# Substitutions in a nanobody against a recombinase domain protein

The target is a resolvase/invertase-type recombinase catalytic domain-containing protein from Eubacteriales.

Target sequence: MSRCCIYCRIGGTANEPNQIAMNSQLEMLRKAAEDLGLTVVAEVTVFESGTDLQRQSIKTLIRDGKHGVYDCVLIVDPSSLLRSAEGCTLIGQKLNRHGIRVYTPQGKIQLAPPHAFFYSRYHKEGENDFGPGK

Starting nanobody, numbered sequentially along the chain: QVQLVESGGGLVQAGGSLRLSCAASGFTFDIIKMRWYRQAPGKEREWVAAIITDDGDTYYADSVKGRFTISRDNAKNTVYLQMNSLKPEDTAVYYCNVRVRGGEYDFENYWGQGTQVTVSA

The two are predicted to dock like this:
Amino acid sequence: MSRCCIYCRIGGTANEPNQIAMNSQLEMLRKAAEDLGLTVVAEVTVFESGTDLQRQSIKTLIRDGKHGVYDCVLIVDPSSLLRSAEGCTLIGQKLNRHGIRVYTPQGKIQLAPPHAFFYSRYHKEGENDFGPGK
Amino acid sequence: QVQLVESGGGLVQAGGSLRLSCAASGFTFDIIKMRWYRQAPGKEREWVAAIITDDGDTYYADSVKGRFTISRDNAKNTVYLQMNSLKPEDTAVYYCNVRVRGGEYDFENYWGQGTQVTVSA
């Protein structure tokens, strides 16, 4: 049973329209967690208030995943984590390295392409049981 | 066949110590981390401690820092939780957990059956 962290980010300040949007996103993600069979153990909400705040919430997210507080992250889409494709790839690699699965309401997603690191523990013996094939 | 066998639980007075053990066997996949969780009656299961396989680093929940120590014996594939200065609020069933990579993007948790720790005033 997967222990899930819901992570929500709304751009802008914590004004009434943005709080309504945040509540709507949370409600949708709670429903999606139920539909996906995920047990919600944490909910993180942030309003866009600058790059540093958003980076701190991501560092904490990765750290808590590494430590084992949760085993998967549920987001609306990758832009919730970071606005750049390169940044999302790096975040995805860190999450995958620490055994953290990423979900959207549509199901499991891959934030980073397959990487040789996933096979570095001598999976390269000429056979490829876990191939890069995604 | 994968097995996790916990031992070392019991009844102890406040201020006492216990050492939990978890022997892991039958794993053919990469173990990412080994962890301890606990669940008190009527509460959600909570993370207590972790040891990361690739660097050996250890991490603890704030409620147990300085009192509990996670360690492992790679030769025996066994993880330990040394619990010192125990408090009544540490009373719970303690679960061993192993997080493994089964495939490129596939992960699994394996759980022990749990061992009861009871700390009396």

All structures and outcomes here are computed predictions, not laboratory measurements.

## Step 1: Y59Q and R99N

The binder is modified through Y59Q and R99N, and its predicted affinity falls sharply. In the starting design, Tyr59 in CDR2 rests against the target's His67. Arg99 in CDR3 forms a salt bridge with the target's Asp71 and hydrogen bonds to the target backbone at Asp71 and Gly99.

The variant cannot be placed reliably on the target, so its contacts are unknown. A short, neutral asparagine would struggle to replace that arginine, but either substitution could be responsible. The starting design remains the current lead.

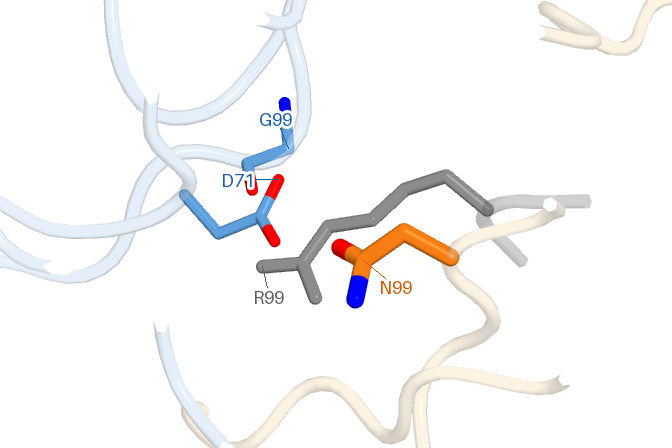
R99N overlaid on the earlier pose near target Asp71 and Gly99, with the old side chain in gray, the new one in orange and target residues in blue. Each close-up shows one of several predicted models, with close polar atoms joined by dashes; the discussion ignores those that don't recur across predictions.

## Step 2: I32L and D54E

With I32L and D54E, predicted affinity goes up. Ile32 in CDR1 sits against the target's His98, whereas leucine only grazes target residues Arg97, His98 and Gly99. In CDR2, Glu54 keeps the salt bridge that Asp54 makes with the target's Arg97.

The longer glutamate may reach its partner more comfortably, though the contacts show no clear reason for the gain. Both substitutions are carried forward.

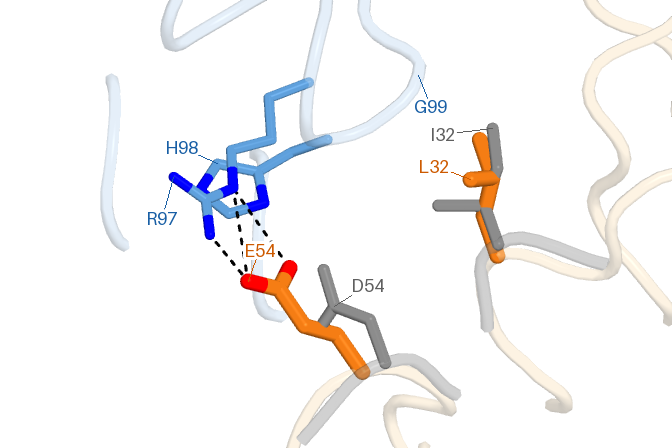
I32L and D54E with target Arg97, His98 and Gly99.

## Step 3: I52L and R101V

In this model, I52L and R101V appear to leave the binder far worse at binding. In the current lead, Ile52 in CDR2 lies against the target's Lys66, and the binder's Arg101 in CDR3 hydrogen bonds to both the side chain and backbone of the target's Asn96.

No dependable pose emerges for the variant. Valine's side chain cannot donate hydrogen bonds, a plausible cause, although leucine's different branching may also matter. Neither substitution is kept.

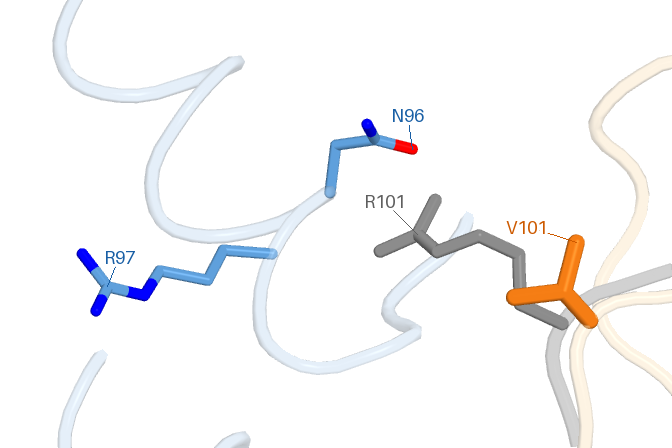
R101V superimposed on the earlier pose, with target Asn96 and Arg97.

## Step 4: E54W and F107R

The E54W and F107R variant is predicted to bind much less avidly than the current lead. Before the change, the binder's Glu54 pairs with the target's Arg97, while Phe107 in CDR3 lies over the target's Asn96 and Gly99.

The variant's position on the target is uncertain. Tryptophan cannot keep the salt bridge, and arginine puts a flexible, charged chain where a flat ring fitted, so either could be costly. The pair is dropped.

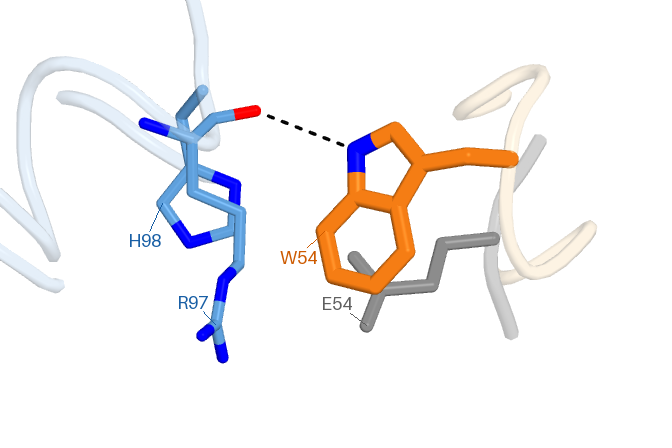
E54W beside target Arg97 and His98.

## Step 5: Y59G

For Y59G, modelled binding improves relative to the current lead. The tyrosine ring in CDR2 leans on the target's His67, and glycine leaves only a faint contact. However, the binder's Asp57 now hydrogen bonds to that histidine, and its Phe107 settles against the target's Arg101.

Removing the ring may give Asp57 room to reach His67, so a side chain can touch the target and still be a liability. Gly59 joins the current lead.

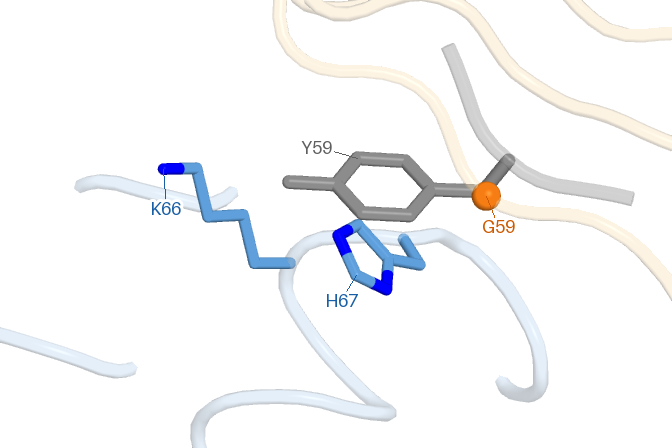
Y59G with target Lys66 and His67.

## Step 6: R101N and N109D

R101N and N109D alter CDR3, and computed affinity drops steeply. The binder's Arg101 hydrogen bonds to the target's Asn96 side chain and to the target backbone at Asn96 and Arg97, while the shorter asparagine makes no lasting contact. The binder's Asn109 hydrogen bonds to the target's Asp71, where aspartate instead brings like charges together.

The binder's Arg35, Arg99 and Glu104 also lose hydrogen bonds. Shorter reach and charge repulsion may both contribute, and the substitutions are discarded.

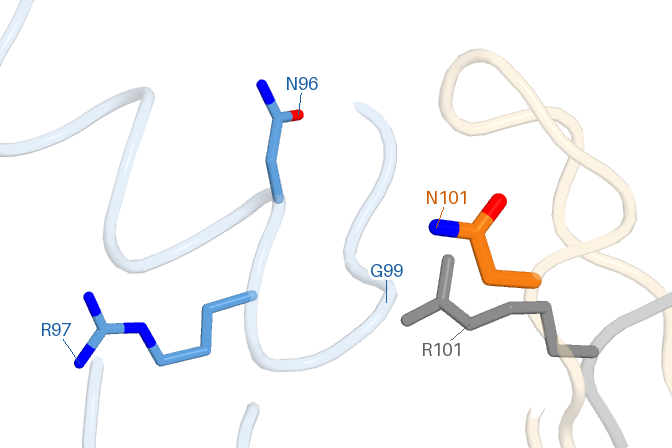
R101N with target Asn96, Arg97 and Gly99.

## Step 7: D57T and D106N

With D57T and D106N, predicted affinity goes down. Asp57 in CDR2 makes a salt bridge to the target's Lys66 and a hydrogen bond to its His67, but neutral threonine merely brushes the lysine. In CDR3, position 106 trades a glancing contact with the target's Arg101 for one with its Gly126.

Losing Asp57 looks the likelier cause, though this step does not isolate it. The current lead stands.

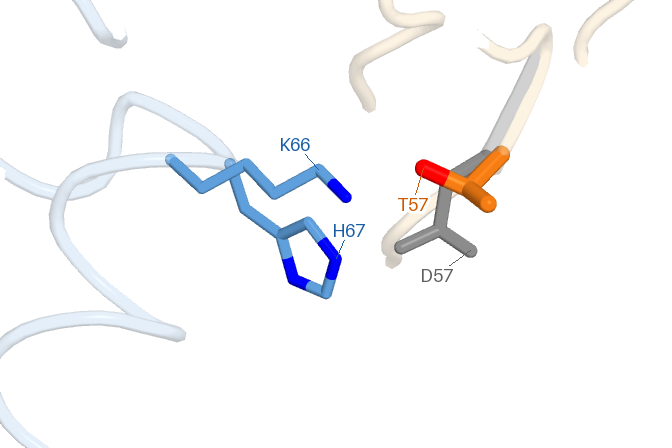
D57T beside target Lys66 and His67.

## Step 8: I52V and G102I

In this model, I52V and G102I appear to make the binder better at binding. Ile52 in CDR2 touches the target's Lys66 and His67, and the smaller valine keeps only the lysine contact. Position 102 in CDR3 has no stable target contact as either glycine or isoleucine.

Next door, the binder's Arg101 gains packing against the target's Phe118 and gives up its hydrogen bond to the target's Arg97 backbone. Isoleucine may restrict the loop to a useful shape, but the credit cannot be divided. Both substitutions are carried forward.

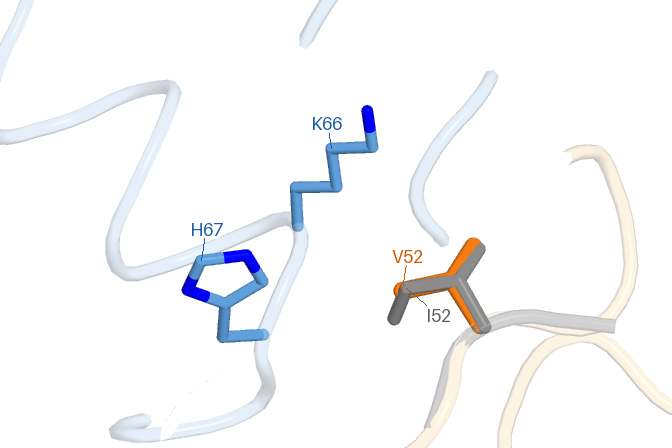
I52V with target Lys66 and His67, the earlier binder overlaid on the new pose.

## Step 9: T28D and T58E

The T28D and T58E variant is expected to bind about as well as the current lead. Position 28 in CDR1 has no persistent contact before or after, and position 58 in CDR2 only skims the target's His67 either way.

The new charges apparently find no partner. The binder's Phe107 loses its contact with the target's Arg101 at no evident net cost. Neither substitution is adopted.

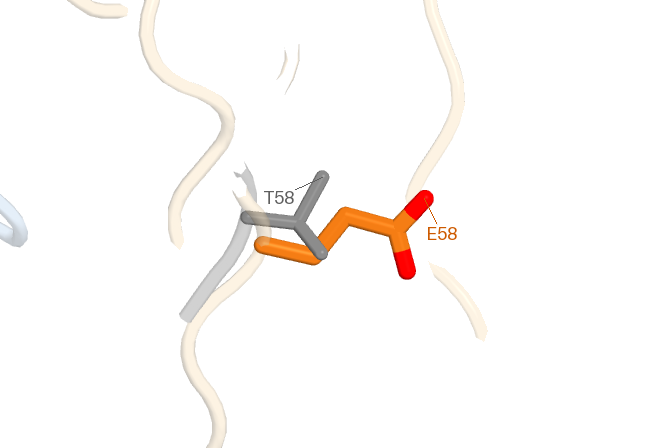
T58E, with no target residue near enough to draw.

## Step 10: G59Y and I102G

For G59Y and I102G, which restore starting residues, modelled binding deteriorates. Where Gly59 hardly meets the target's His67, tyrosine presses against it and hydrogen bonds to the target's Lys66. Position 102 still makes no stable contact.

Meanwhile, the binder's Ala50 loses its packing on the target's His67, Asp57 loses its hydrogen bond there, and the binder's Arg101 leaves the target's Phe118. This fits the idea that the ring obstructs its neighbors, though I102G may share the blame. The current lead keeps Gly59 and Ile102.

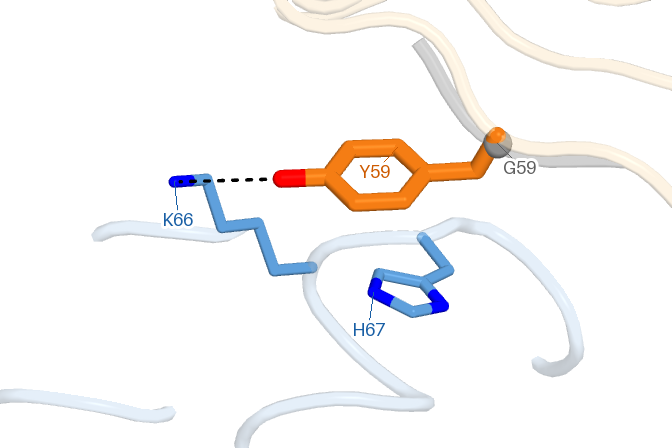
G59Y with target Lys66 and His67, the earlier binder superimposed on the new pose.

## Step 11: G103A

G103A adds a methyl group to CDR3, and predicted affinity holds steady. Glycine grazes the target's Tyr122, while alanine has no consistent contact. The binder's Arg101 exchanges its hydrogen bond to the target's Asn96 side chain for one to the target's Arg97 backbone, perhaps an even trade. Gly103 stays.

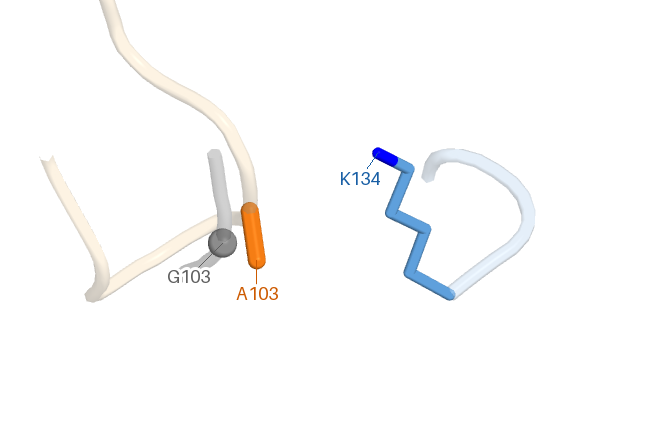
G103A with target Lys134, the earlier binder overlaid on the new pose.

## Step 12: Y105F

With Y105F, computed affinity is essentially flat. Tyr105 in CDR3 nestles against the target's Gln110 and Pro114 and hydrogen bonds to the target's Ala112 backbone. Phenylalanine loses that bond, keeps the packing and adds contact with the target's Asn96. Its backbone still hydrogen bonds to the target's Arg101.

The hydroxyl therefore seems dispensable, but removing it gains nothing, and Tyr105 stays.

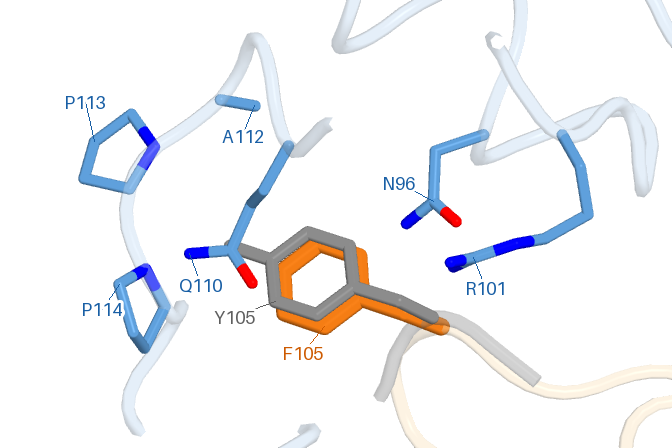
Y105F among target Asn96, Arg101, Gln110, Ala112, Pro113 and Pro114.

## Step 13: T28S

In this model, T28S appears to leave the binder no better or worse at binding. Neither threonine nor serine holds a contact with the target from this CDR1 position, which probably explains the indifference. The current lead is unchanged.

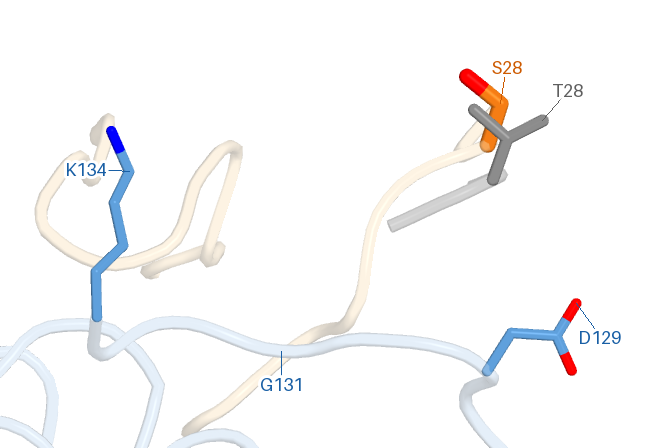
T28S with target Asp129, Gly131 and Lys134.

## Step 14: D57E

The D57E variant is predicted to bind about as well as the current lead. Glutamate in CDR2 preserves the salt bridge and packing with the target's Lys66 and the hydrogen bond to its His67. It also packs against that histidine, and the binder's Glu104 gains contact with the target's His123.

Either acid seems to serve here, and the extra contacts bring no clear benefit. Asp57 is retained.

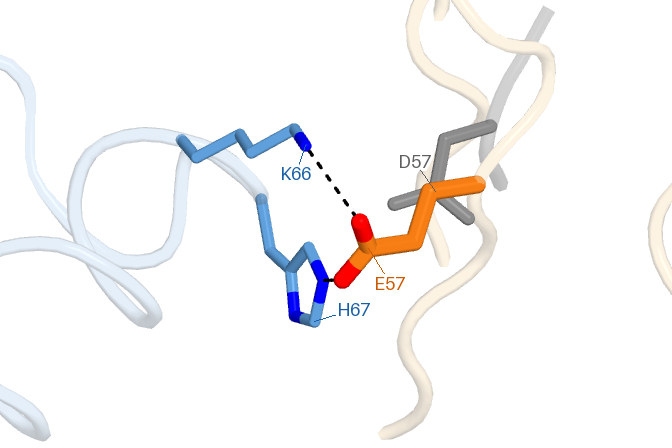
D57E beside target Lys66 and His67.

## Step 15: R99L and I102G

For R99L and I102G, both in CDR3, modelled binding weakens. Leucine gives up Arg99's salt bridge to the target's Asp71 and its hydrogen bonds to the target backbone, and only brushes the target's His98 and Gly99. Position 102 has no stable contact in either form.

The binder's Asn109 also loses its hydrogen bond to the target's Asp71, and its Tyr105 leaves the target's Pro114. A nonpolar side chain probably suits this acidic spot poorly, although I102G may contribute. Neither substitution is kept.

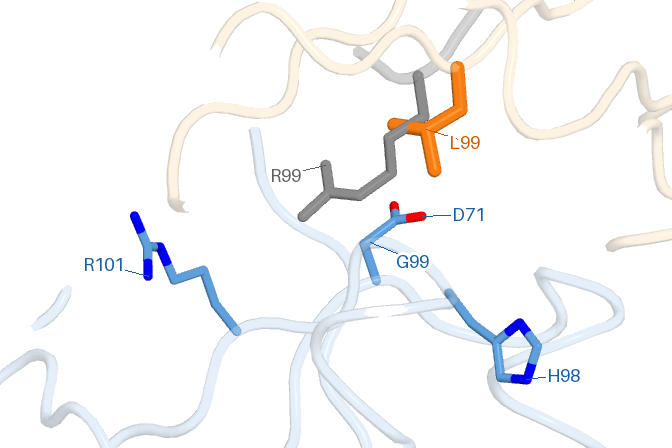
R99L with target Asp71, His98, Gly99 and Arg101.

## The final design: I32L, I52V, D54E, Y59G and G102I

The best design overall is the one from step 8. It is predicted to bind far better than the starting nanobody, with a confidently modelled interface.

Final sequence: QVQLVESGGGLVQAGGSLRLSCAASGFTFDILKMRWYRQAPGKEREWVAAIVTEDGDTGYADSVKGRFTISRDNAKNTVYLQMNSLKPEDTAVYYCNVRVRIGEYDFENYWGQGTQVTVSA

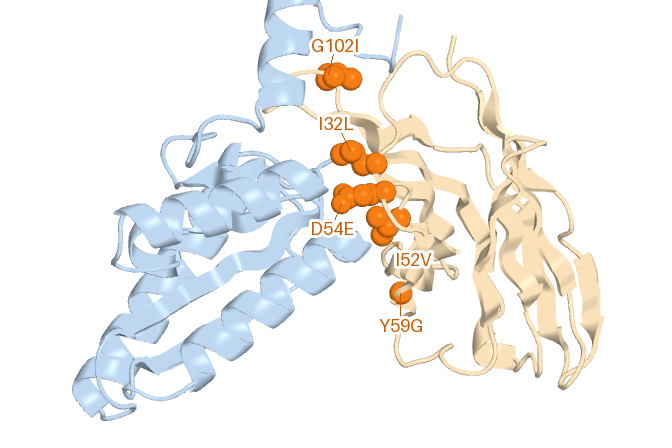
The final complex, with the target in pale blue, the binder in pale orange and side chains that differ from the start as orange spheres.

## What this target wants from a binder

The predictions favor acidic side chains in CDR2, with Glu54 facing the target's Arg97, and Asp55 and Asp57 facing its Lys66. Glutamate serves about equally at binder position 57. At position 59, glycine is favored over tyrosine, apparently because it lets neighbors reach the target's His67. The binder's Leu32, Val52, Glu54 and Ile102 all arrive in pairs, so their individual value is unresolved.

In CDR3, the predictions favor hydrogen bond donors: Arg99 and Asn109 at the target's Asp71, and the binder's Arg101 at the target's Asn96. Aromatic rings at binder positions 105 and 107 supply packing, with either tyrosine or phenylalanine at 105. The binder's Lys33, Arg35, Tyr37 and Trp47 hold the target backbone around Gly65 to Gly68, though no step varies them.

The changes to avoid are shortening the CDR3 arginines, removing the CDR2 acids, replacing the binder's Phe107 with arginine, and placing a negative charge beside the target's Asp71. Each warning is inferred from paired substitutions. The changes tried at peripheral binder positions 28, 58 and 103 make little predicted difference.